Student: The target is a BrnT family toxin from Pseudomonadota: MEITYDPAKNAHNIQERGLSFDRAVDFDFHTALYRVDDRHEYGETRIRAMGKLDGRLYALVFVEQAAGIRVISFRKANRREIKRYESSRHSSGV
The starting binder is this antibody Fv: VH: QVQLVQSGAEVKKPGASVKVSCKAFGYTFTDNVIHWVRQAPGQGLEWVGWIILLIGLINYAQKFQGRVTMTRDTSISTAYMELSRLRSDDTAVYYCARLEIPSVGLDIWGQGTMVTVSS VL: DIQMTQSPSSVSASVGDRVTIACRASESVSDELNWYQQRPGKAPQLLIYAASNLESGVPSRFSGSGSGTDFTLTINSLQPEDFATYYCQQRDFSRYTFGGGTKLEIK

In silico complex, binder last:
């Protein structure tokens, strides 16, 4: 999977959060929750994924590409997002 | 109700390809990962791979790498598994199954598709 | 890949018996171990996830235990519908591996 991004946005994320967008290769896409962000103002379809990295929940926003993804933002999940992720555990068969 | 409905049984010759479909009902298709699992007659379960339906990201078991292709069509809520260069030991029932995020288990299974490879 | 070994490969038991089935992983899988039941001619069904949690709708006579490499499935007071094949399944992140199965037969 190829990871691309705006280098200036990545540098800012490293400085402010200690988190490189390159870490998206280790993001758990398999168990992530997805929401399509189709606001037309972007001119592209952005995908919001809530998933684990190193055992902790993160929010990853990206655009799908032919050989991978282009990362828009990457940060730790907030308390509301964690609650929403955890509450999905009650959805089996119901 | 949530269910997965698979395409019908297939009989193939060695060297051919087969494409099995798996149509989802009763839930949001794009929120799901579909796994494919096969079972040869009288044998155990064998994991083939998965596809994330929203983004098309795949992961295949090493044994099937280069012979299996998993795709989806989100407009008709359908996942596909294609297996090429078939041989007699590919004879099996092929299941699709939904990943349940909380359990990280396969909670909803299709009815299975028998694929028979014989000369 | 992680290898999963189930034992026994088959067991004969009577209605009302207590049955224990073992599953061993070749390396630690923490608690990321699921159990499935497959009745003859049917697709598998998820019974237990994360070693010890019952899937919704699964009777309380089923229980799971273990962590790391050694896991067990226990059926208390066996019922006629419990005669089936049982599979353990691990995931190494997103890669799944099934055990060879344990066939539970009526005595």
């Amino acid at each position: 999977m190829e990871i691309t991004y705006d280098p200036a946005k990545n540098a800012h994320n490293i400085q402010e959060r200690g988190l490189s967008f390159d870490r998206a290769v280790d993001f758990d896409f398999h168990t992530a929750l997805y929401r399509v962000d189709d606001r037309h103002e972007y001119g592209e379809t952005r995908i919001r994924a809530m998933g684990k990295l190193d055992g902790r929940l993160y929010a990853l926003v990206f655009v799908e590409q032919a050989a991978g993804i282009r990362v828009i933002s990457f940060r730790k999940a907030n308390r509301r997002e964690i609650k929403r992720y955890e509450s999905s555990r009650h959805s089996s068969g119901v | 109700q949530v269910q997965l409905v698979q395409s019908g049984a297939e009989v193939k010759k060695p060297g051919a390809s087969v494409k099995v479909s798996c149509k989802a009902f009763g839930y949001t298709f794009t929120d799901n990962v579909i796994h494919w699992v096969r079972q040869a007659p009288g044998q155990g379960l064998e994991w083939v791979g998965w596809i994330i339906l929203l983004i098309g990201l795949i992961n295949y078991a090493q044994k099937f790498q280069g012979r299996v292709t998993m795709t989806r069509d989100t407009s008709i809520s359908t996942a596909y598994m294609e297996l090429s260069r078939l041989r007699s030991d590919d004879t099996a029932v092929y299941y699709c199954a939904r990943l349940e995020i909380p359990s990280v288990g396969l909670d909803i299974w299709g009815q299975g598709t028998m694929v028979t490879v014989s000369s | 890949d992680i290898q999963m070994t189930q034992s026994p490969s088959s067991v004969s038991a009577s209605v009302g018996d207590r049955v224990t089935i073992a599953c061993r992983a070749s390396e630690s899988v923490s608690d990321e171990l699921n159990w499935y039941q497959q009745r003859p001619g049917k697709a598998p069904q998820l019974l237990i996830y994360a070693a010890s949690n019952l899937e919704s709708g699964v009777p309380s006579r089923f229980s799971g235990s273990g962590s790391g490499t050694d896991f067990t499935l226990t059926i208390n007071s066996l019922q006629p519908e419990d005669f089936a094949t049982y599979y353990c399944q691990q995931r190494d992140f997103s890669r799944y591996t099934f055990g060879g199965g344990t066939k539970l037969e009526i005595k």
What is the site like?

Tutor: It spans a target loop containing Asp28, Phe29 and His30, strands carrying Leu33, Tyr34 and Phe62, and a helix bearing Tyr85 and Arg89. All structures and binding outcomes here are computed, not measured. Numbering is sequential along each chain; binder residues are marked VH or VL, and unmarked residues are the target's. The parent sequence is the best design so far.

Student: What do VH Ile52 to Val and VL Ser94 to Asn do?

Tutor: Predicted binding is reduced. VH Ile52 rests against Phe29 and Tyr34, and VL Ser94 against His30. Valine may cover those rings less well, but the design has no reliable pose to confirm it.

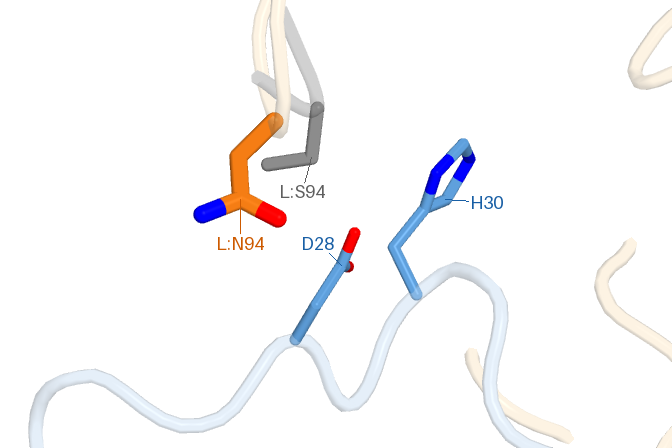
VL Ser94 to Asn, overlaid on the parent pose near Asp28 and His30, with the old side chain gray, the new orange and target residues blue. These views use one predicted model apiece and draw its polar contacts as dashes; the text follows the consensus of the predictions, so the two can differ.

Student: And VH Ile52 to Gln, VH Glu100 to Tyr and VH Ile101 to Gln?

Tutor: Predicted binding is weaker, and the pose uncertain. VH Ile101 touches Thr31, Leu33 and Tyr85, while VH Glu100 has no consistent partner. Making both isoleucines polar may sacrifice hydrophobic packing.

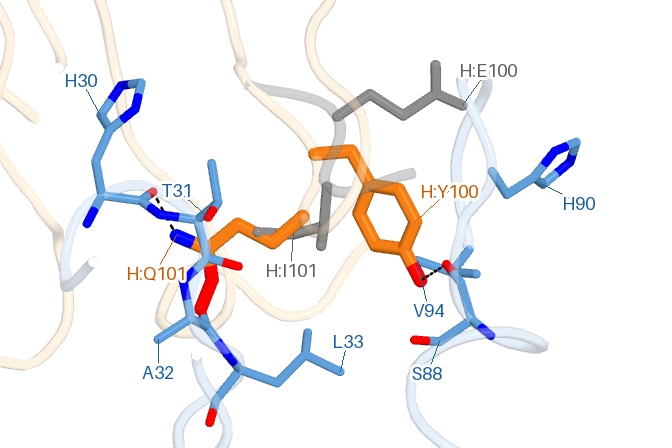
VH Ile101 to Gln and VH Glu100 to Tyr, near Thr31, Leu33 and Ser88.

Student: What about VH Ile101 to Gln, VH Pro102 to Gly and VH Val104 to Ile?

Tutor: These are expected to reduce affinity. VH Pro102 meets Arg89, and VH Val104 meets Thr31. Glycine could loosen this CDR-H3 loop, though the new contacts are unknown.

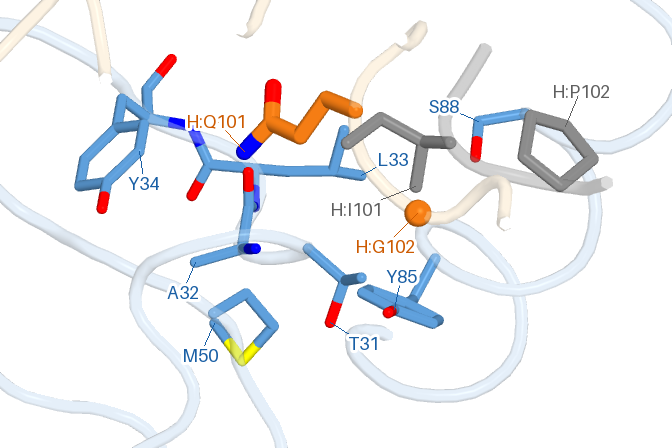
VH Ile101 to Gln and VH Pro102 to Gly, overlaid near Thr31, Leu33 and Tyr85.

Student: VH Pro102 to Thr with VL Tyr96 to Leu?

Tutor: Predicted binding is improved, making this the parent sequence. VH Thr102 has no stable contact and VL Leu96 only grazes His30, which the tyrosine lay against, so the benefit may come from the accompanying shift in pose. VH Trp50 gains contact with Phe29 and a hydrogen bond to His30, and VH Leu57 reaches Phe62, although other contacts with Leu33, Ile47 and Phe62 disappear.

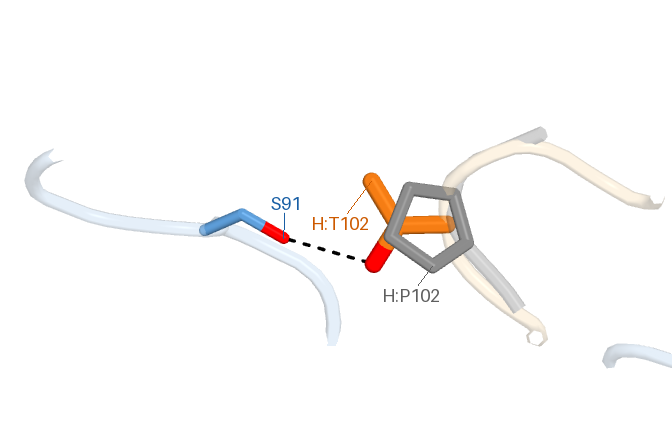
VH Pro102 to Thr near Ser91, with the old binder overlaid on the new pose.

Student: How about VH Ile52 to Glu, VH Leu57 to Arg and VL Arg91 to Gln?

Tutor: Predicted binding is much weaker, with no dependable pose. The VH mutations put charges where hydrophobic side chains cover Phe29 and its neighbours, probably a costly burial. Glutamine also cannot keep the salt bridge from VL Arg91 to Asp28.

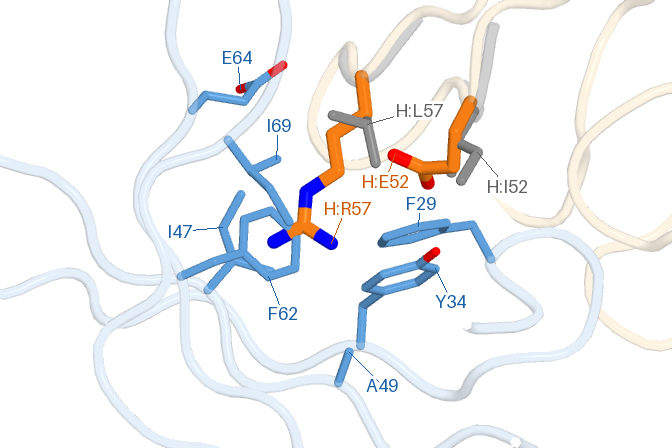
VH Leu57 to Arg and VH Ile52 to Glu, overlaid near Phe29, Tyr34 and Phe62.

Student: VH Ile34 to Met with VH Ile52 to Val?

Tutor: The design is far less likely to bind, by the model. Its pose is unresolved. Valine again trims the side chain facing Phe29 and Tyr34, but VH Ile34, despite lacking a regular target contact, might support the loops.

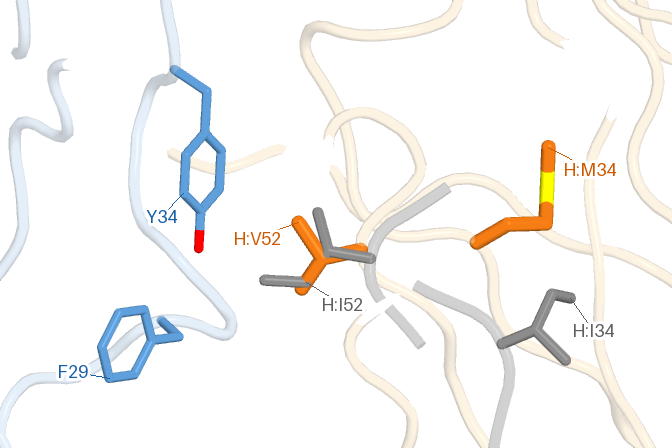
VH Ile52 to Val and VH Ile34 to Met, shown with Phe29 and Tyr34.

Student: What follows from VH His35 to Gln, VH Leu57 to Arg and VL Phe93 to Arg?

Tutor: Predicted binding is greatly reduced. In the parent sequence, VH His35 hydrogen-bonds to His30 and VL Phe93 touches Asp26. Arginine may suit the hydrophobic surroundings of VH Leu57 poorly, but no clear pose emerges.

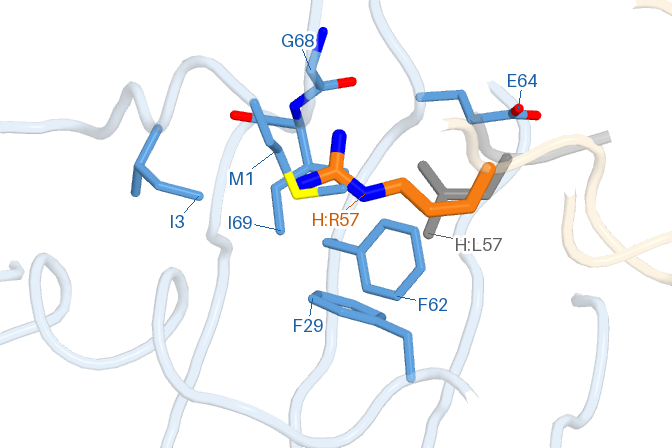
VH Leu57 to Arg, overlaid near Met1, Phe29 and Phe62.

Student: And VH Ile101 to Gln, VL Arg91 to Ser and VL Ser94 to Asn?

Tutor: Expected affinity is reduced. In the parent sequence, VH Ile101 now leans on Arg89, and VL Ser94 hydrogen-bonds with Phe29 and His30. Serine forfeits the Asp28 salt bridge, but without a trustworthy pose the cause stays open.

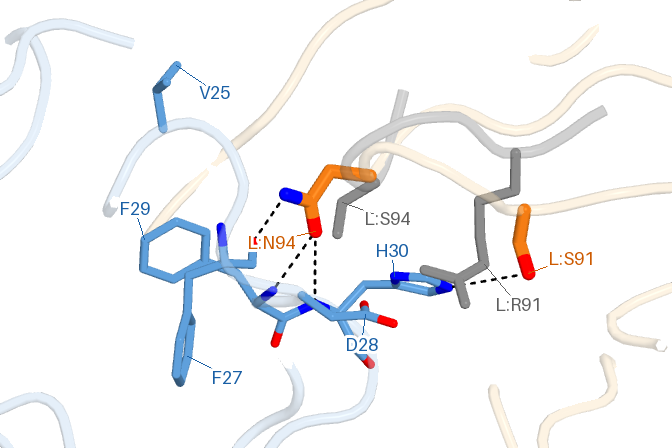
VL Ser94 to Asn and VL Arg91 to Ser, near Asp28, Phe29 and His30.

Student: VH Leu54 to Met, VH Leu57 to Ile and VH Asn59 to Ile?

Tutor: Predicted binding is far weaker. VH Leu54 brushes Tyr34, VH Asn59 touches Met1, and VH Leu57 nestles among Met1, Phe29 and Phe62. The replacements cannot be placed reliably, but all are hydrophobic, suggesting that shape also matters in CDR-H2.

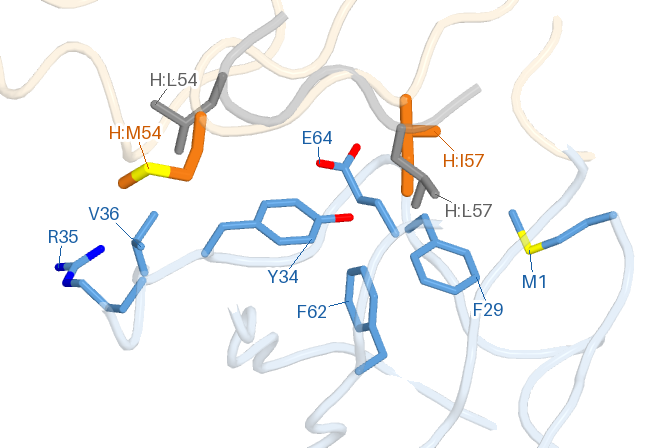
VH Leu57 to Ile and VH Leu54 to Met, near Phe29, Tyr34 and Phe62.

Student: What about VH Val104 to Tyr and VL Arg91 to Asn?

Tutor: They are expected to reduce affinity sharply. Tyrosine may be too bulky for valine's place against Thr31, and asparagine offers Asp28 no charge. The resulting geometry is uncertain.

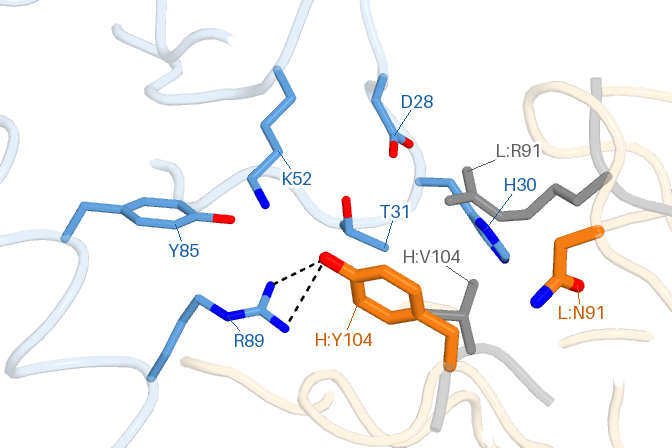
VH Val104 to Tyr and VL Arg91 to Asn, near Asp28, His30 and Thr31.

Student: VH Leu57 to Gly with VL Phe93 to Ile?

Tutor: Predicted binding is reduced, and the pose is unclear. Glycine leaves no side chain to cover Met1, Phe29 and Phe62; losing the aromatic ring beside Asp26 may contribute.

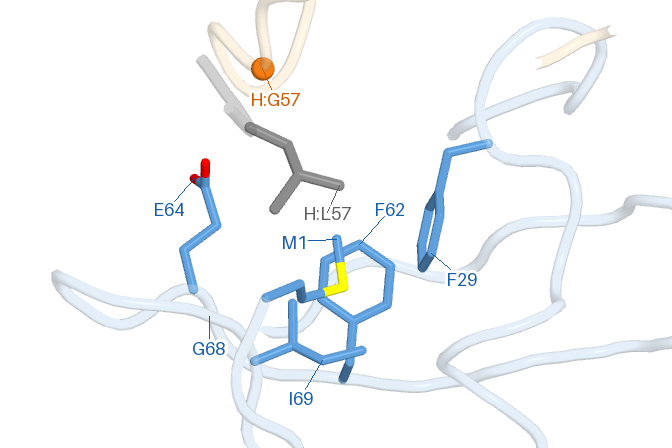
VH Leu57 to Gly, near Met1, Phe29 and Phe62.

Student: How do VH Gly56 to Lys, VH Asn59 to Tyr and VL Leu96 to Asn fare?

Tutor: Binding is much less likely, by the model. VH Gly56 skims Glu64, VH Asn59 meets Met1, and VL Leu96 skims His30. Added bulk could crowd CDR-H2, but these modest contacts explain little, and the new ones are unknown.

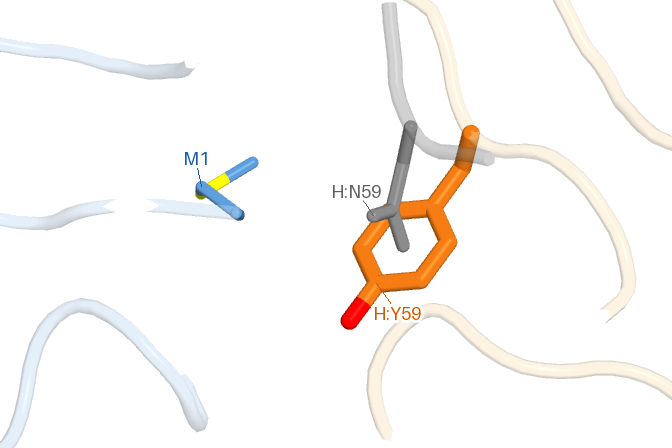
VH Asn59 to Tyr, beside Met1.

Student: VH Leu57 to Gly, VH Leu99 to Phe and VL Arg91 to Lys?

Tutor: Predicted binding is greatly reduced, with no settled pose. Glycine again removes a hydrophobic side chain, phenylalanine may crowd His30 where leucine fits, and lysine keeps the charge facing Asp28 but changes its reach.

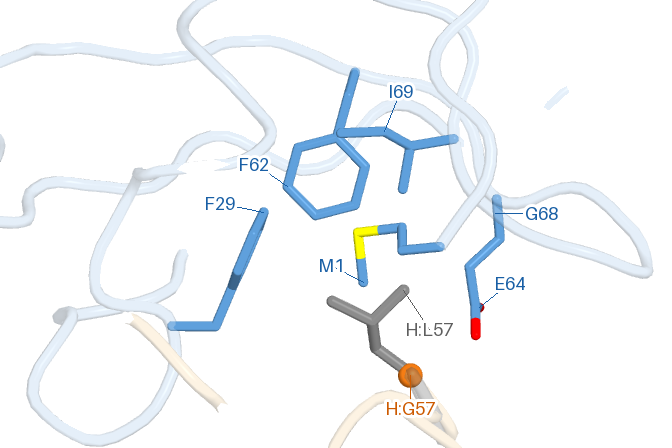
VH Leu57 to Gly, overlaid near Met1, Phe29 and Phe62.

Student: And VH Ile101 to Leu, VH Val104 to Tyr and VL Leu96 to Ile?

Tutor: Predicted binding is much weaker. The mutations beside Arg89 and His30 are conservative, so suspicion falls again on tyrosine beside Thr31, though it is neither isolated nor reliably placed.

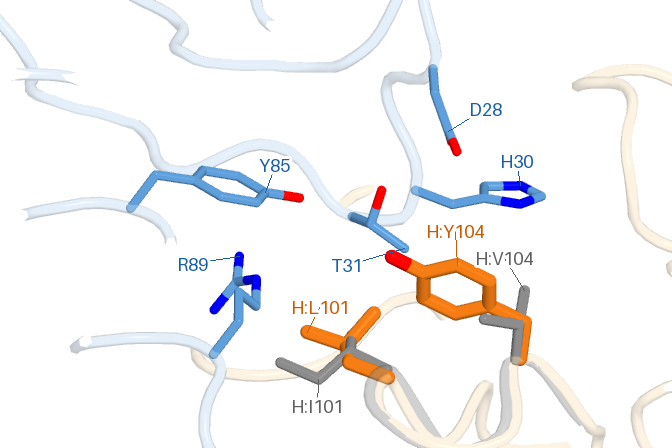
VH Val104 to Tyr and VH Ile101 to Leu, overlaid near Thr31, Tyr85 and Arg89.

Student: VL Arg91 to Ser, VL Phe93 to Lys and VL Ser94 to Asn?

Tutor: Predicted binding is essentially unchanged, so the parent sequence stays. The Asp28 salt bridge goes, as does the hydrogen bond from VH Trp50 to His30. Perhaps in compensation, VL Lys93 lies against acidic Asp26 and Asp28, and VL Asn94 hydrogen-bonds to the backbone of Phe27 as well as Phe29.

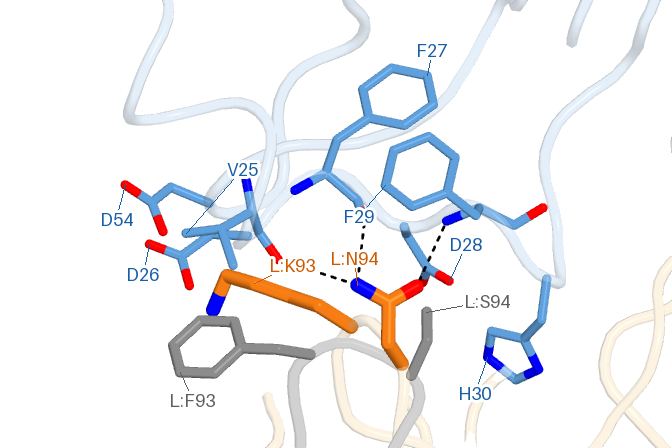
VL Ser94 to Asn and VL Phe93 to Lys, near Asp26, Phe27, Asp28 and Phe29.

Student: What about VH Leu99 to Gln, VH Ile101 to Gln and VL Ser94 to Asn?

Tutor: Predicted binding is much stronger, and this becomes the parent sequence. VH Gln99 keeps leucine's contact with His30 and adds a hydrogen bond to its backbone. VL Asn94 bonds to the backbones of Phe27, Phe29 and His30. Amides both donate and accept hydrogen bonds, which plausibly suits this loop.

The pose shifts too: VH Gln101 meets Leu33 instead of Arg89, and VH Thr102 gains Leu33 and Tyr85, while VH Val33 leaves His30. Since VH Gln101 and VL Asn94 also occur in designs predicted to be weaker, the credit belongs to the combination.

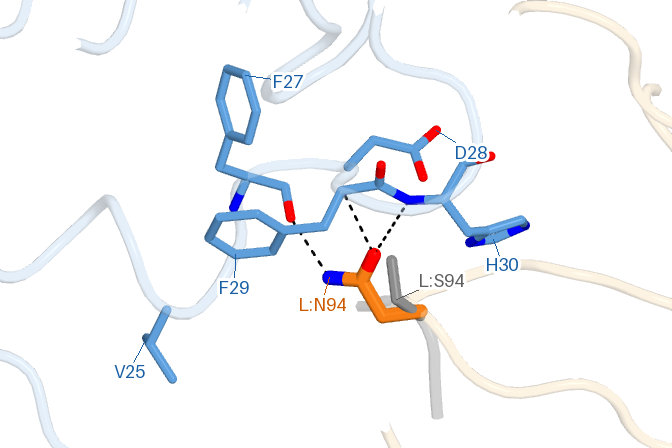
VL Ser94 to Asn, near Phe27, Phe29 and His30.

Student: VL Glu55 to Pro, VL Asp92 to Ser and VL Phe93 to Lys?

Tutor: These are expected to enhance affinity, and join the parent sequence. None of these positions holds a lasting target contact before or after. VH Thr102 loses hydrogen bonds with Arg89, and VL Glu32 its salt bridge with Lys52, so the contacts do not explain the gain.

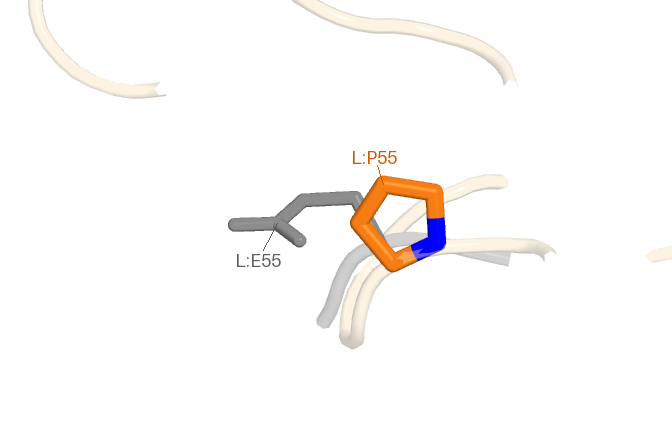
VL Glu55 to Pro, with no target residue close enough to draw.

Student: And VH Ile52 to Tyr, VH Leu57 to Phe and VH Thr102 to Ile?

Tutor: Predicted binding is far weaker, without a credible pose. Aromatic rings may overfill the space around Phe29, while isoleucine removes threonine's hydroxyl beside Leu33, Tyr85 and Arg89.

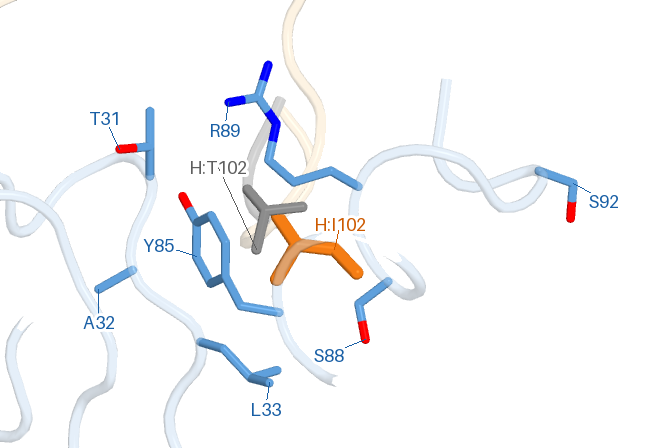
VH Thr102 to Ile, near Leu33, Tyr85 and Arg89.

Student: Which design is best overall?

Tutor: The one carrying VH Gln99, VH Gln101, VH Thr102, VL Pro55, VL Ser92, VL Lys93, VL Asn94 and VL Leu96. Its predicted binding is much stronger than the starting design's, and its interface is modelled with confidence. Its sequence is: VH: QVQLVQSGAEVKKPGASVKVSCKAFGYTFTDNVIHWVRQAPGQGLEWVGWIILLIGLINYAQKFQGRVTMTRDTSISTAYMELSRLRSDDTAVYYCARQEQTSVGLDIWGQGTMVTVSS VL: DIQMTQSPSSVSASVGDRVTIACRASESVSDELNWYQQRPGKAPQLLIYAASNLPSGVPSRFSGSGSGTDFTLTINSLQPEDFATYYCQQRSKNRLTFGGGTKLEIK

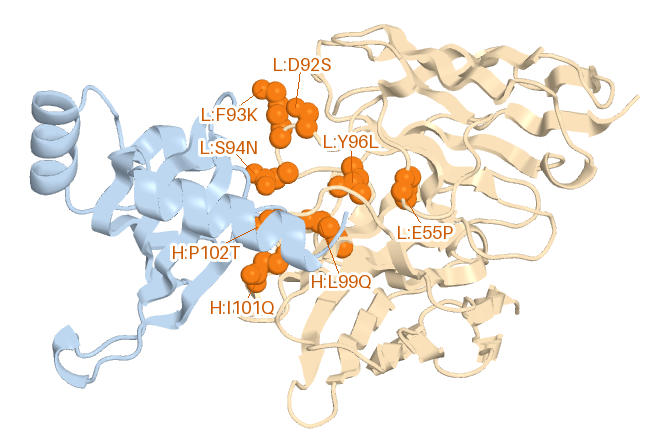
The whole final complex, with the target pale blue, the binder pale orange and side chains that differ from the start as orange spheres.

Student: So what does this target want from a binder?

Tutor: The predictions favor a hydrophobic CDR-H2 over Phe29, Tyr34 and their neighbours, built from VH Trp50, VH Ile52, VH Leu54, VH Ile55 and VH Leu57. They favor amides, VH Gln99 and VL Asn94, for the backbone around His30, with VH Gln101 against Leu33 and compact VH Thr102 against the helix. VL Arg91 pairs with Asp28, though one design loses that bridge at no apparent cost.

They disfavor designs that shrink, enlarge, reshape or add polarity to VH Ile52 or VH Leu57, and those with aromatic rings at VH positions 99 or 104. Because every design combines mutations, each single-position preference remains an inference.